We start with a helical minibinder of 92 residues, which the modelling cannot seat on its target with any confidence. That target is an MJ1316 RNA cyclic group end recognition domain-containing protein from a Candidatus Woesearchaeota archaeon, and the sequence here may be just one domain of it.

The target: MQTIRELLNKIRWDKKENPKEYTIGYLDRVKNRIIKLPLDELEELKTADFSFTIYDEQGHSHQIPFHRIKRVWKKNVLVWERKGLFLE

The starting binder: GPSLKEMFRELLEDEDMQADFEQFLVQNGGSAEQFDDFLDFIEMYAASSPEDFEAFLQQNPQLIDRYFDRILEEFQMFLQQYGARRRRRRRQ

In silico complex, binder last:
């Protein structure tokens, strides 16, 4: 199965892909629950071989580790789900 | 043998290894939440300058508790079992 890094890189660089069609479910550390976030922009940081950046509605950046991404949907269809155990 | 940083990077790159260690940790009394927190920590350790790592710890004080010491011990125990039996793919 494709890793989350491979999937996000595909969405980021494949010209046939539209990031706005995707929703990421990640485990928010503070809220301790899965947050669904429509994917609008991906950014790779130098310390971020293992994370990516999301901007919130207020324009603040959030660095989300790849391992906290648990599910990905394209147009409400589940297209990726992490192996292993998580809170939900 | 490989350094702790090298083993952290290997864990961060191998989603199957991540799943195996998560299961090992839970079998030894840990939780999936503790596993995710541990991965947050090792990402910062493996990739950071000392300055950036110190800032990360200040934003995440629960990671520097007894939590880290215990989970690090569990990871080292896991590596002894995992490394002895695992086929190495990176040589190919």
């Amino acid at each position: 199965m494709q890793t989350i890094r491979e999937l996000l890189n595909k969405i980021r660089w494949d010209k046939k892909e539209n990031p706005k069609e995707y929703t990421i479910g990640y485990l928010d550390r503070v809220k301790n629950r899965i947050i669904k976030l429509p994917l609008d922009e991906l950014e790779e940081l130098k310390t971020a071989d293992f994370s990516f950046t999301i901007y919130d509605e207020q324009g603040h950046s959030h660095q989300i580790p790849f391992h906290r991404i648990k599910r990905v949907w394209k147009k409400n269809v589940l297209v990726w789900e992490r192996k292993g155990l998580f809170l939900e | 043998g490989p350094s702790l940083k090298e083993m952290f990077r290997e864990l961060l790159e191998d989603e199957d290894m991540q799943a195996d260690f998560e299961q090992f940790l839970v079998q030894n009394g840990g939780s999936a939440e503790q596993f995710d927190d541990f991965l947050d920590f090792i990402e910062m350790y493996a990739a950071s300058s000392p300055e950036d790592f110190e800032a990360f710890l200040q934003q995440n004080p629960q990671l520097i508790d007894r939590y880290f010491d215990r989970i690090l011990e569990e990871f080292q125990m896991f590596l002894q079992q995992y490394g002895a039996r695992r086929r190495r793919r990176r040589r190919q």

Every structure we discuss is computed, and every effect on binding is an estimate that no experiment has checked. All substitutions are in the binder, and each mutant is compared with its parent, the best design up to that point.

## Mutant 1: position 13

With p.Glu13Asp, in helix 1, predicted binding stays about the same. The side chain keeps its negative charge and shortens by one carbon. Neither version settles into a reliable position on the target, so we have no contacts to compare and we keep the starting design.

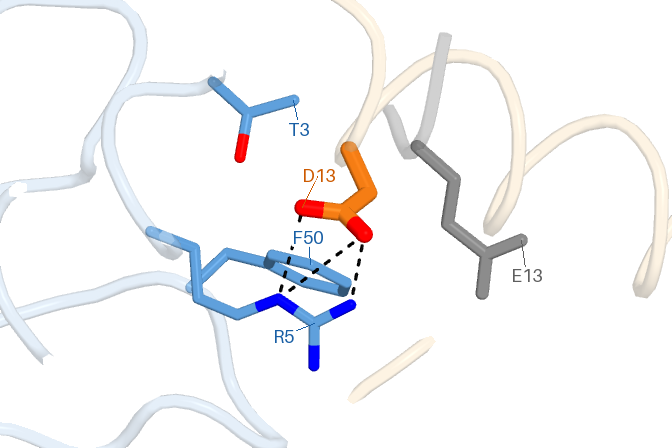
The p.Glu13Asp substitution near target Thr3, Arg5 and Phe50, with the old side chain in gray, the new one in orange and target residues in blue. These views use one predicted model apiece and draw its polar contacts as dashes; the text goes by what most predictions agree on, which may be fewer bonds.

## Mutant 2: position 39

After p.Leu39Ala, in helix 3, the binder is predicted to bind more weakly. Alanine removes most of a hydrophobic side chain, which could cost packing within the binder or against the target. With the placement uncertain both before and after, we cannot say which.

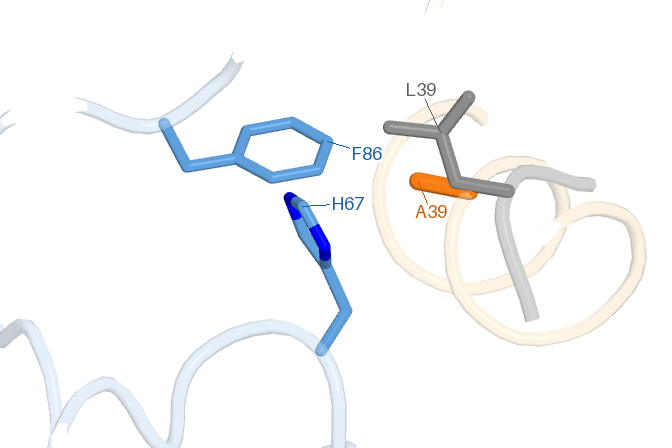
The p.Leu39Ala substitution with target His67 and Phe86, the old binder overlaid on the new pose.

## Mutant 3: position 63

The substitution p.Leu63Phe, in helix 5, leaves predicted binding essentially unchanged. The parent has no dependable pose, and in the mutant the new ring only grazes target Arg29. So marginal a contact apparently adds little, and leucine stays.

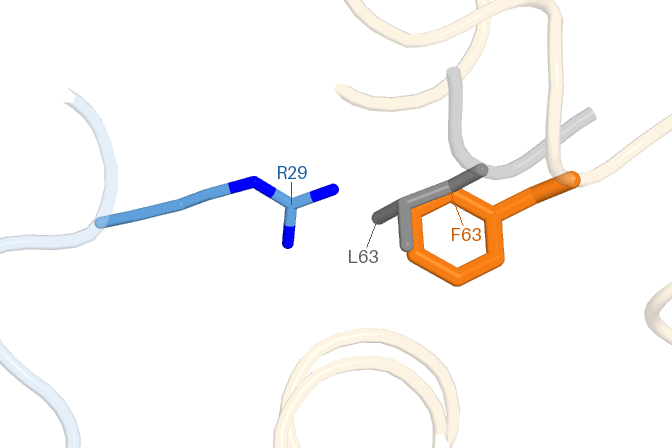
The p.Leu63Phe substitution beside target Arg29.

## Mutant 4: positions 9, 33 and 36

When p.Arg9Leu in helix 1 is combined with p.Glu33Arg and p.Asp36Arg in helix 3, the modelled interface deteriorates. Helix 1 loses a positive charge, while two acids on helix 3 become bases. The binder still has no settled position, so contacts offer no explanation and we cannot single out one substitution.

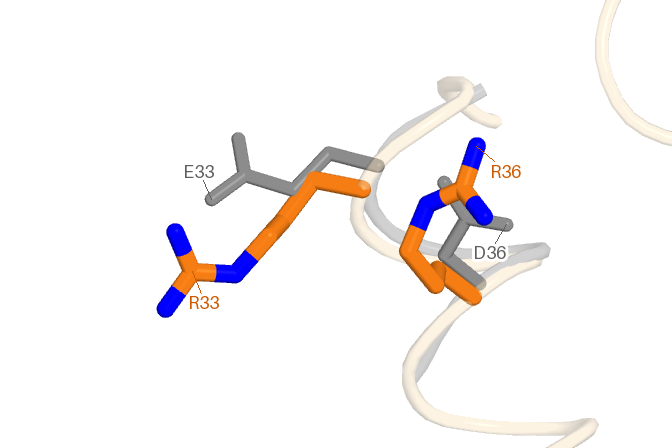
The p.Asp36Arg and p.Glu33Arg substitutions, with the old binder overlaid on the new pose and no target residue near enough to draw.

## Mutant 5: positions 13, 33 and 36

Together, p.Glu13Gly, p.Glu33Lys and p.Asp36Ser are predicted to diminish binding. All three remove an acidic side chain, and glycine also tends to loosen a helix. Either effect might matter, but the pose is again too uncertain to test those ideas.

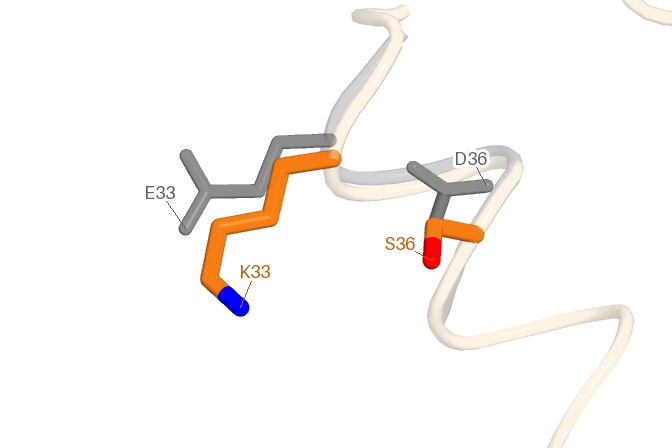
The p.Asp36Ser and p.Glu33Lys substitutions, with the old binder superimposed on the new pose and no target residue in drawing range.

## Mutant 6: positions 9, 18 and 33

A mutant carrying p.Arg9Ser, p.Gln18Glu and p.Glu33Leu is predicted to bind more weakly. It alters the charge on each of the first three helices and still finds no reliable placement. Like the previous two mutants it replaces Glu33, but always in company, so we cannot blame that position. The starting design remains the parent.

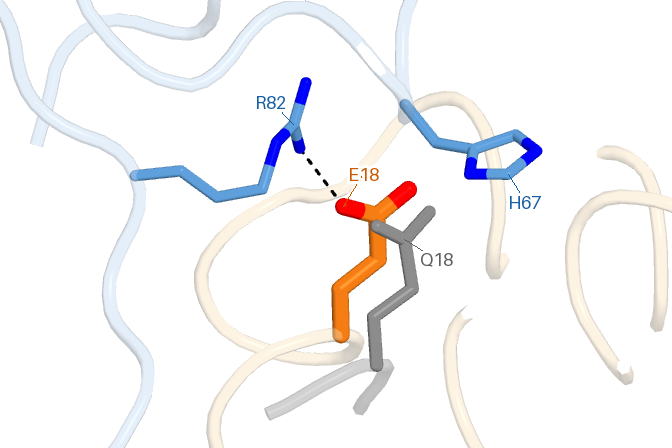
The p.Gln18Glu substitution with target His67 and Arg82.

## Mutant 7: position 38

With p.Phe38Leu, in helix 3, the modelled interface improves greatly. The binder now takes up a defined position, yet Leu38 itself makes no consistent contact with the target. The benefit is therefore probably indirect: a smaller, more flexible hydrophobic side chain may let the helices pack in a way that presents their neighbors better. This mutant becomes the parent.

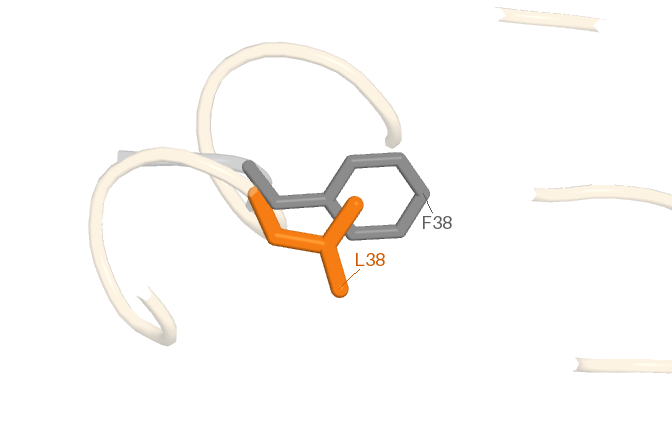
The p.Phe38Leu substitution, with no target residue close enough to show.

## Mutant 8: position 15

Shortening an acid in helix 2 with p.Glu15Asp makes little difference to predicted binding. Glu15 lies against target Met1, Thr3, Ile4, Trp80 and Arg82, with a hydrogen bond to the Ile4 backbone and a salt bridge to Arg82. Aspartate gives up the packing on Met1 and Arg82 but keeps both polar interactions. That suggests the carboxylate matters more here than the length of its stalk. We keep Glu15.

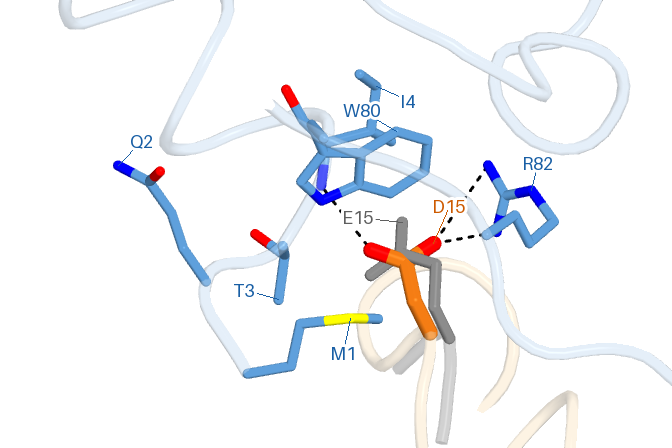
The p.Glu15Asp substitution among target Met1, Thr3, Ile4, Trp80 and Arg82.

## Mutant 9: position 43

The helix 3 substitution p.Glu43Tyr is predicted to boost binding by a large margin. Glutamate rests only on Phe50, in a target loop. Tyrosine keeps that contact, extends to the strand residues Ser51 and Pro65, and forms a hydrogen bond with Ser51. An aromatic ring plausibly suits phenylalanine and proline much better than a charged group, which would rather stay in water.

Elsewhere, binder Arg9 gains a hydrogen bond to the backbone of target Ala48, and binder Asp40 gains a backbone hydrogen bond with target His67, although some packing by binder Asp36 and Ala47 is lost. We carry Tyr43 forward alongside Leu38.

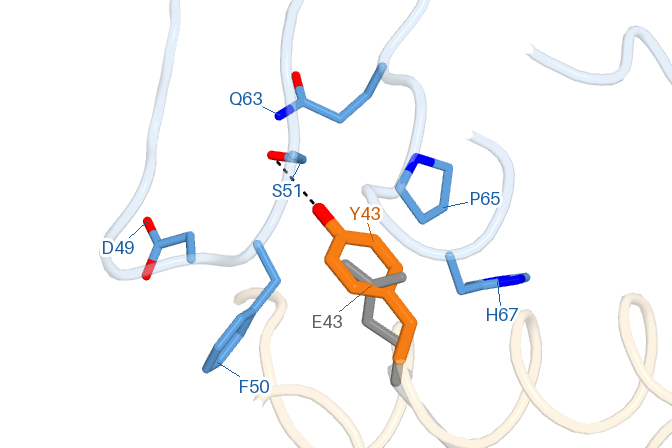
The p.Glu43Tyr substitution with target Phe50, Ser51, Pro65 and His67.

## Mutant 10: position 39

On this parent, p.Leu39Met is predicted to diminish binding. Both side chains pack against His67, in a target helix, so the local contact does not explain the result. Farther away, binder Arg9 gains a salt bridge to target Asp49, while binder Glu13 and Glu15 lose their packing on target Arg5 and Ile4, respectively. Branched leucine may hold the binder in place better than flexible methionine, and we retain it.

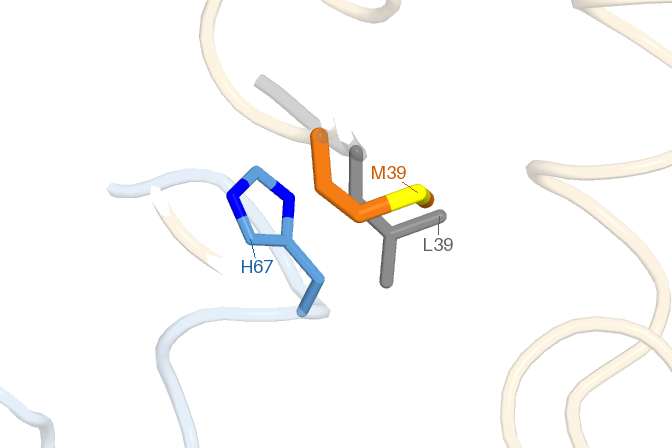
The p.Leu39Met substitution next to target His67.

## Mutant 11: position 9

With p.Arg9Met, in helix 1, the modelled interface deteriorates sharply. Arginine packs on target Phe50 and makes a hydrogen bond to the Ala48 backbone. Methionine preserves the packing but cannot replace that bond, and binder Glu13 and Glu15 also lose packing on the target. New backbone hydrogen bonds from helix 3 do not compensate. This position seems to need a polar, positive tip as well as a long hydrocarbon stalk, so Arg9 stays.

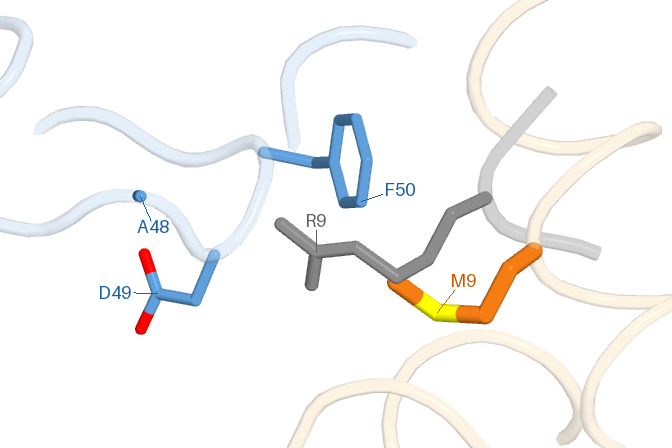
The p.Arg9Met substitution beside target Ala48, Asp49 and Phe50.

## Mutant 12: position 16

Introducing p.Asp16Pro into helix 2 gives a design predicted to bind far more weakly. Aspartate packs against target Lys83 and forms a salt bridge with it, whereas proline has no lasting contact. The neighboring binder Glu15 also loses packing on target Ile4 and Trp80. The likely cost is the missing charge pair, perhaps compounded by proline's constraint on the backbone. We keep Asp16.

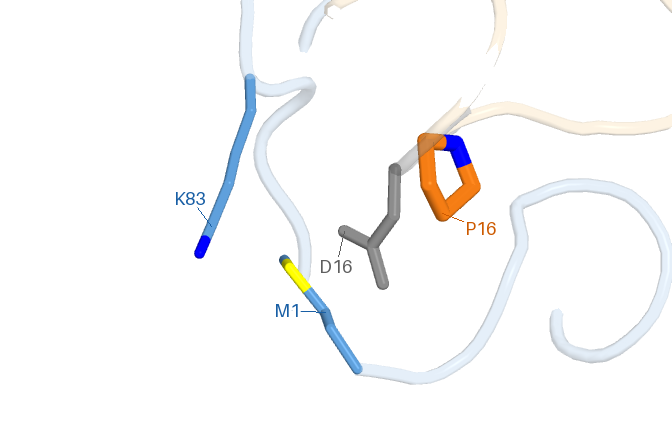
The p.Asp16Pro substitution with target Met1 and Lys83.

## Mutant 13: positions 13, 32 and 47

The combination of p.Glu13Asp, p.Ala32Glu and p.Ala47Glu is predicted to diminish binding. Asp13 retains the salt bridge to target Arg5 and the packing on Arg5 and Phe50. In helix 3, Glu32 loses alanine's faint contact with target Leu85, and Glu47 presses against target Asp49 and Phe50, bringing two negative charges together. Binder Arg9 also loses its bond to the target backbone. Repulsion from Asp49 is a reasonable suspect, but this mutant does not isolate it. None of the three is kept.

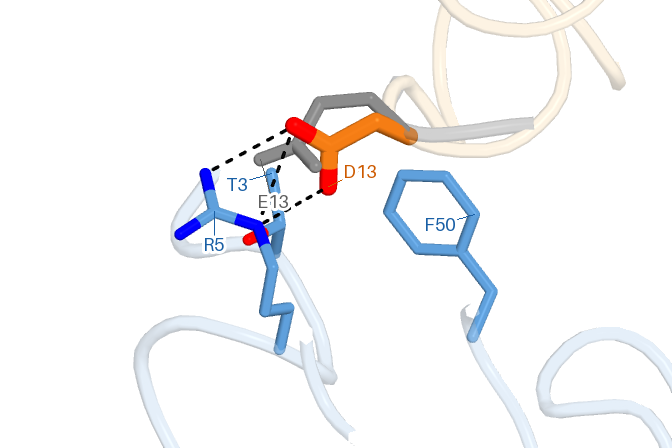
The p.Glu13Asp substitution with target Thr3, Arg5 and Phe50.

## Mutant 14: position 12

Following p.Leu12Ile, in helix 1, the modelled interface deteriorates. Either isomer packs on target Phe50, but the neighbors suffer: binder Arg9 comes off Phe50, and binder Glu13 loses its packing and salt bridge with target Arg5. Isoleucine branches closer to the backbone, which may shift how this helix lies on the target. Leucine remains.

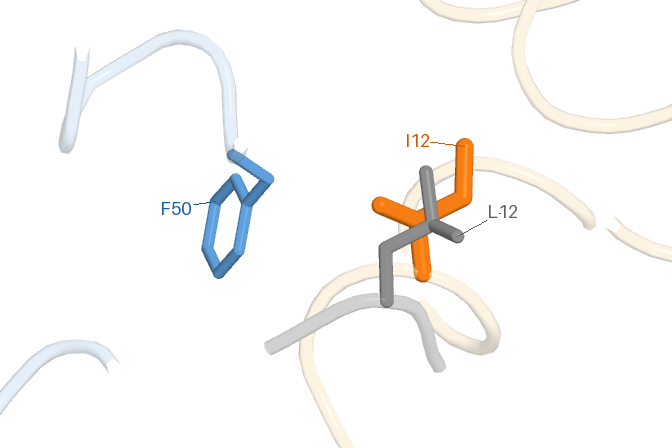
The p.Leu12Ile substitution against target Phe50.

## Mutant 15: positions 22, 36 and 47

With p.Glu22Gln in helix 2 and p.Asp36Glu and p.Ala47Thr in helix 3, the design is predicted to bind more tightly. Gln22 packs on target Leu85 and bonds to its backbone just as glutamate does. Thr47, like alanine, only brushes target Asp49 and Phe50. Glu36 keeps the salt bridge to target Lys70 and adds packing on Leu27 and Arg29.

Meanwhile, binder Tyr43 gains packing on target His67, binder Arg9 trades its backbone bond for a salt bridge to target Asp49, and binder Glu15 loses its salt bridge to target Arg82. Position 36 shows the clearest local change, but this comparison alone cannot divide the credit. All three substitutions enter the new parent.

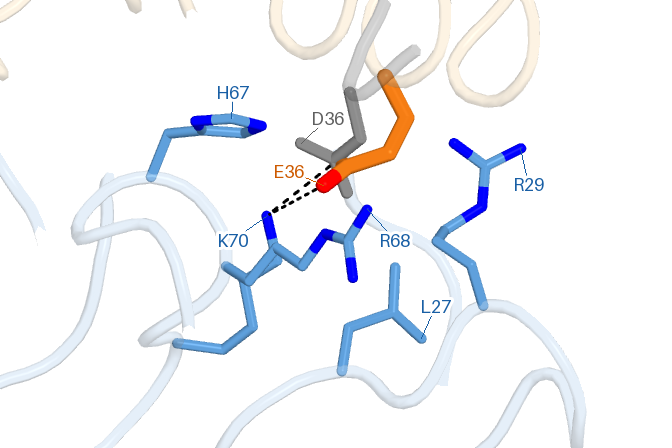
The p.Asp36Glu substitution among target Leu27, Arg29, His67, Arg68 and Lys70.

## Mutant 16: position 46

Predicted binding holds roughly steady with p.Ala46Val, in helix 3. Neither residue makes a persistent contact with the target, so the extra bulk seems to be tolerated without being useful. Binder Glu13 loses its packing on target Phe50 at little apparent cost. The parent is unchanged.

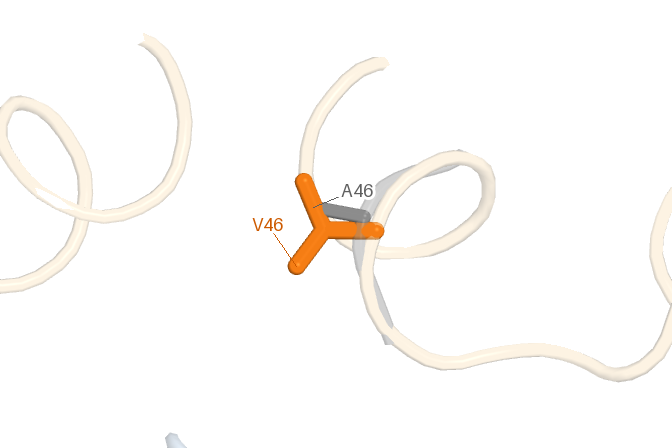
The p.Ala46Val substitution, with no target residue near enough to appear.

## Mutant 17: positions 12, 40 and 43

When p.Leu12Trp, p.Asp40Glu and p.Tyr43Phe come together, the modelled interface deteriorates severely, and the binder no longer has a reliable pose. In the parent, Leu12 rests on target Phe50, while Asp40 forms salt bridges with Arg29 and Arg68 and a hydrogen bond with His67. Tyr43 covers target Phe50, Ser51, Pro65 and His67.

Tryptophan may be too bulky, glutamate may misplace the charge, and phenylalanine lacks the hydroxyl. Each substitution conserves broad chemical character, yet the set fails to preserve the modelled fit. We cannot tell which matters most, and we keep none.

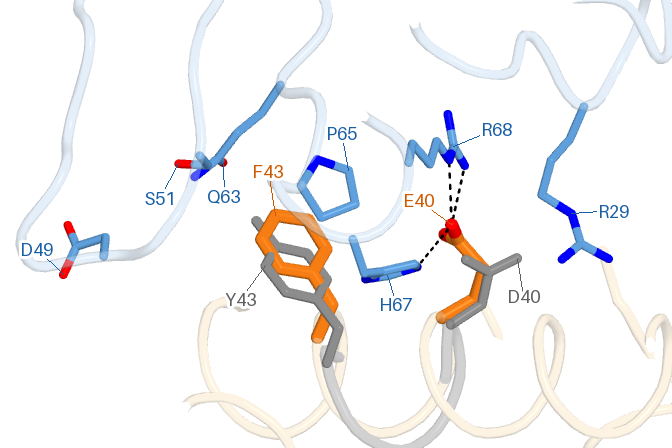
The p.Tyr43Phe and p.Asp40Glu substitutions with target Arg29, Ser51, Pro65, His67 and Arg68.

## Mutant 18: position 36

The reversion p.Glu36Asp is predicted to diminish binding. Aspartate still pairs with target Lys70 but no longer packs on Leu27 or Arg29. Binder Tyr43 loses target His67, and binder Arg9 swaps its Asp49 salt bridge back for the Ala48 backbone bond. This isolates one part of mutant 15 and supports a real contribution from Glu36 in the model, probably through its extra reach. Glutamate stays.

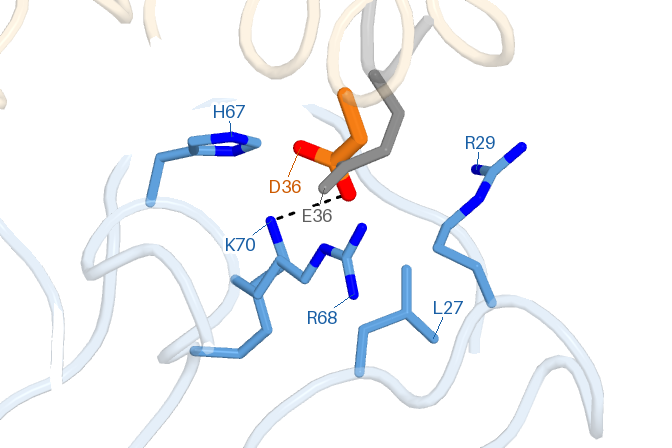
The p.Glu36Asp substitution with target Leu27, Arg29 and Lys70.

## Mutant 19: positions 39, 46 and 55

Combining p.Leu39Met, p.Ala46Val and p.Ala55Arg yields a design predicted to bind more weakly. Met39 still packs on target His67, Val46 now reaches target Phe50, and position 55, in helix 4, has no steady contact either way. Binder Arg9 loses its salt bridge to target Asp49, and binder Ala32 comes off target Leu85. Methionine is the likeliest cause, since it was unfavorable alone on an earlier parent while valine alone was neutral, but Arg55 has no separate test.

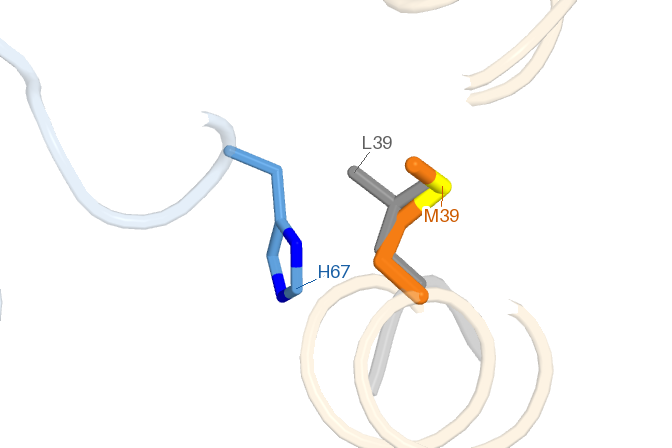
The p.Leu39Met substitution beside target His67.

## What this target asks of a binder

The best design overall is mutant 15, which carries p.Glu22Gln, p.Asp36Glu, p.Phe38Leu, p.Glu43Tyr and p.Ala47Thr. It has a confidently modelled interface and is predicted to bind far more tightly than the starting design.

Its sequence: GPSLKEMFRELLEDEDMQADFQQFLVQNGGSAEQFEDLLDFIYMYATSSPEDFEAFLQQNPQLIDRYFDRILEEFQMFLQQYGARRRRRRRQ

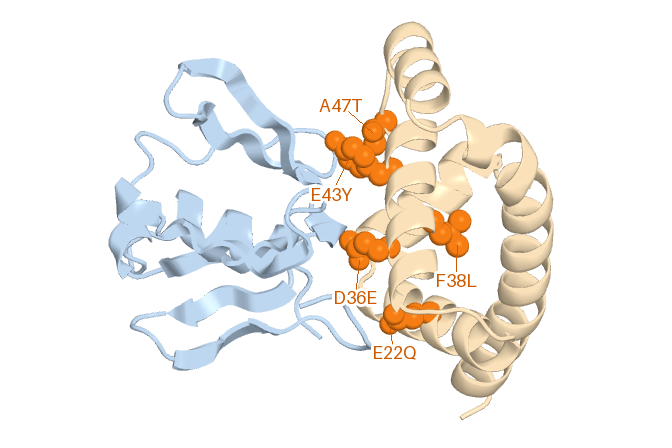
The whole final complex, with the target in pale blue, the binder in pale orange and the side chains that differ from the start as orange spheres.

The predictions favor a binder that covers the target's Phe50 and His67 region with shaped, largely nonpolar side chains: tyrosine at binder position 43 and leucines at 12 and 39. Leucine is also favored over phenylalanine at 38, apparently for its effect within the binder.

Around that patch, the models favor matching charges. Binder Glu36 reaches target Lys70 while packing on Leu27 and Arg29, binder Asp37 pairs with Arg29, and binder Asp40 pairs with Arg29 and Arg68. Binder Glu13 meets target Arg5, and binder Asp16 meets Lys83. At binder position 15, either acid can bond to the target's Ile4 backbone. Binder Gln18 and Gln22 add hydrogen bonds to target Arg82 and the Leu85 backbone, though these positions, like 37 and 40, have no individual test. The positive partner is binder Arg9, which lies on target Phe50 and pairs with Asp49.

The predictions argue against methionine at 9, proline at 16, a shorter acid at 36 and, more tentatively, an acid at 47 facing target Asp49. They also disfavor isoleucine at 12 and methionine at 39, where keeping the hydrophobic contact is not enough and the side chain's shape appears to count.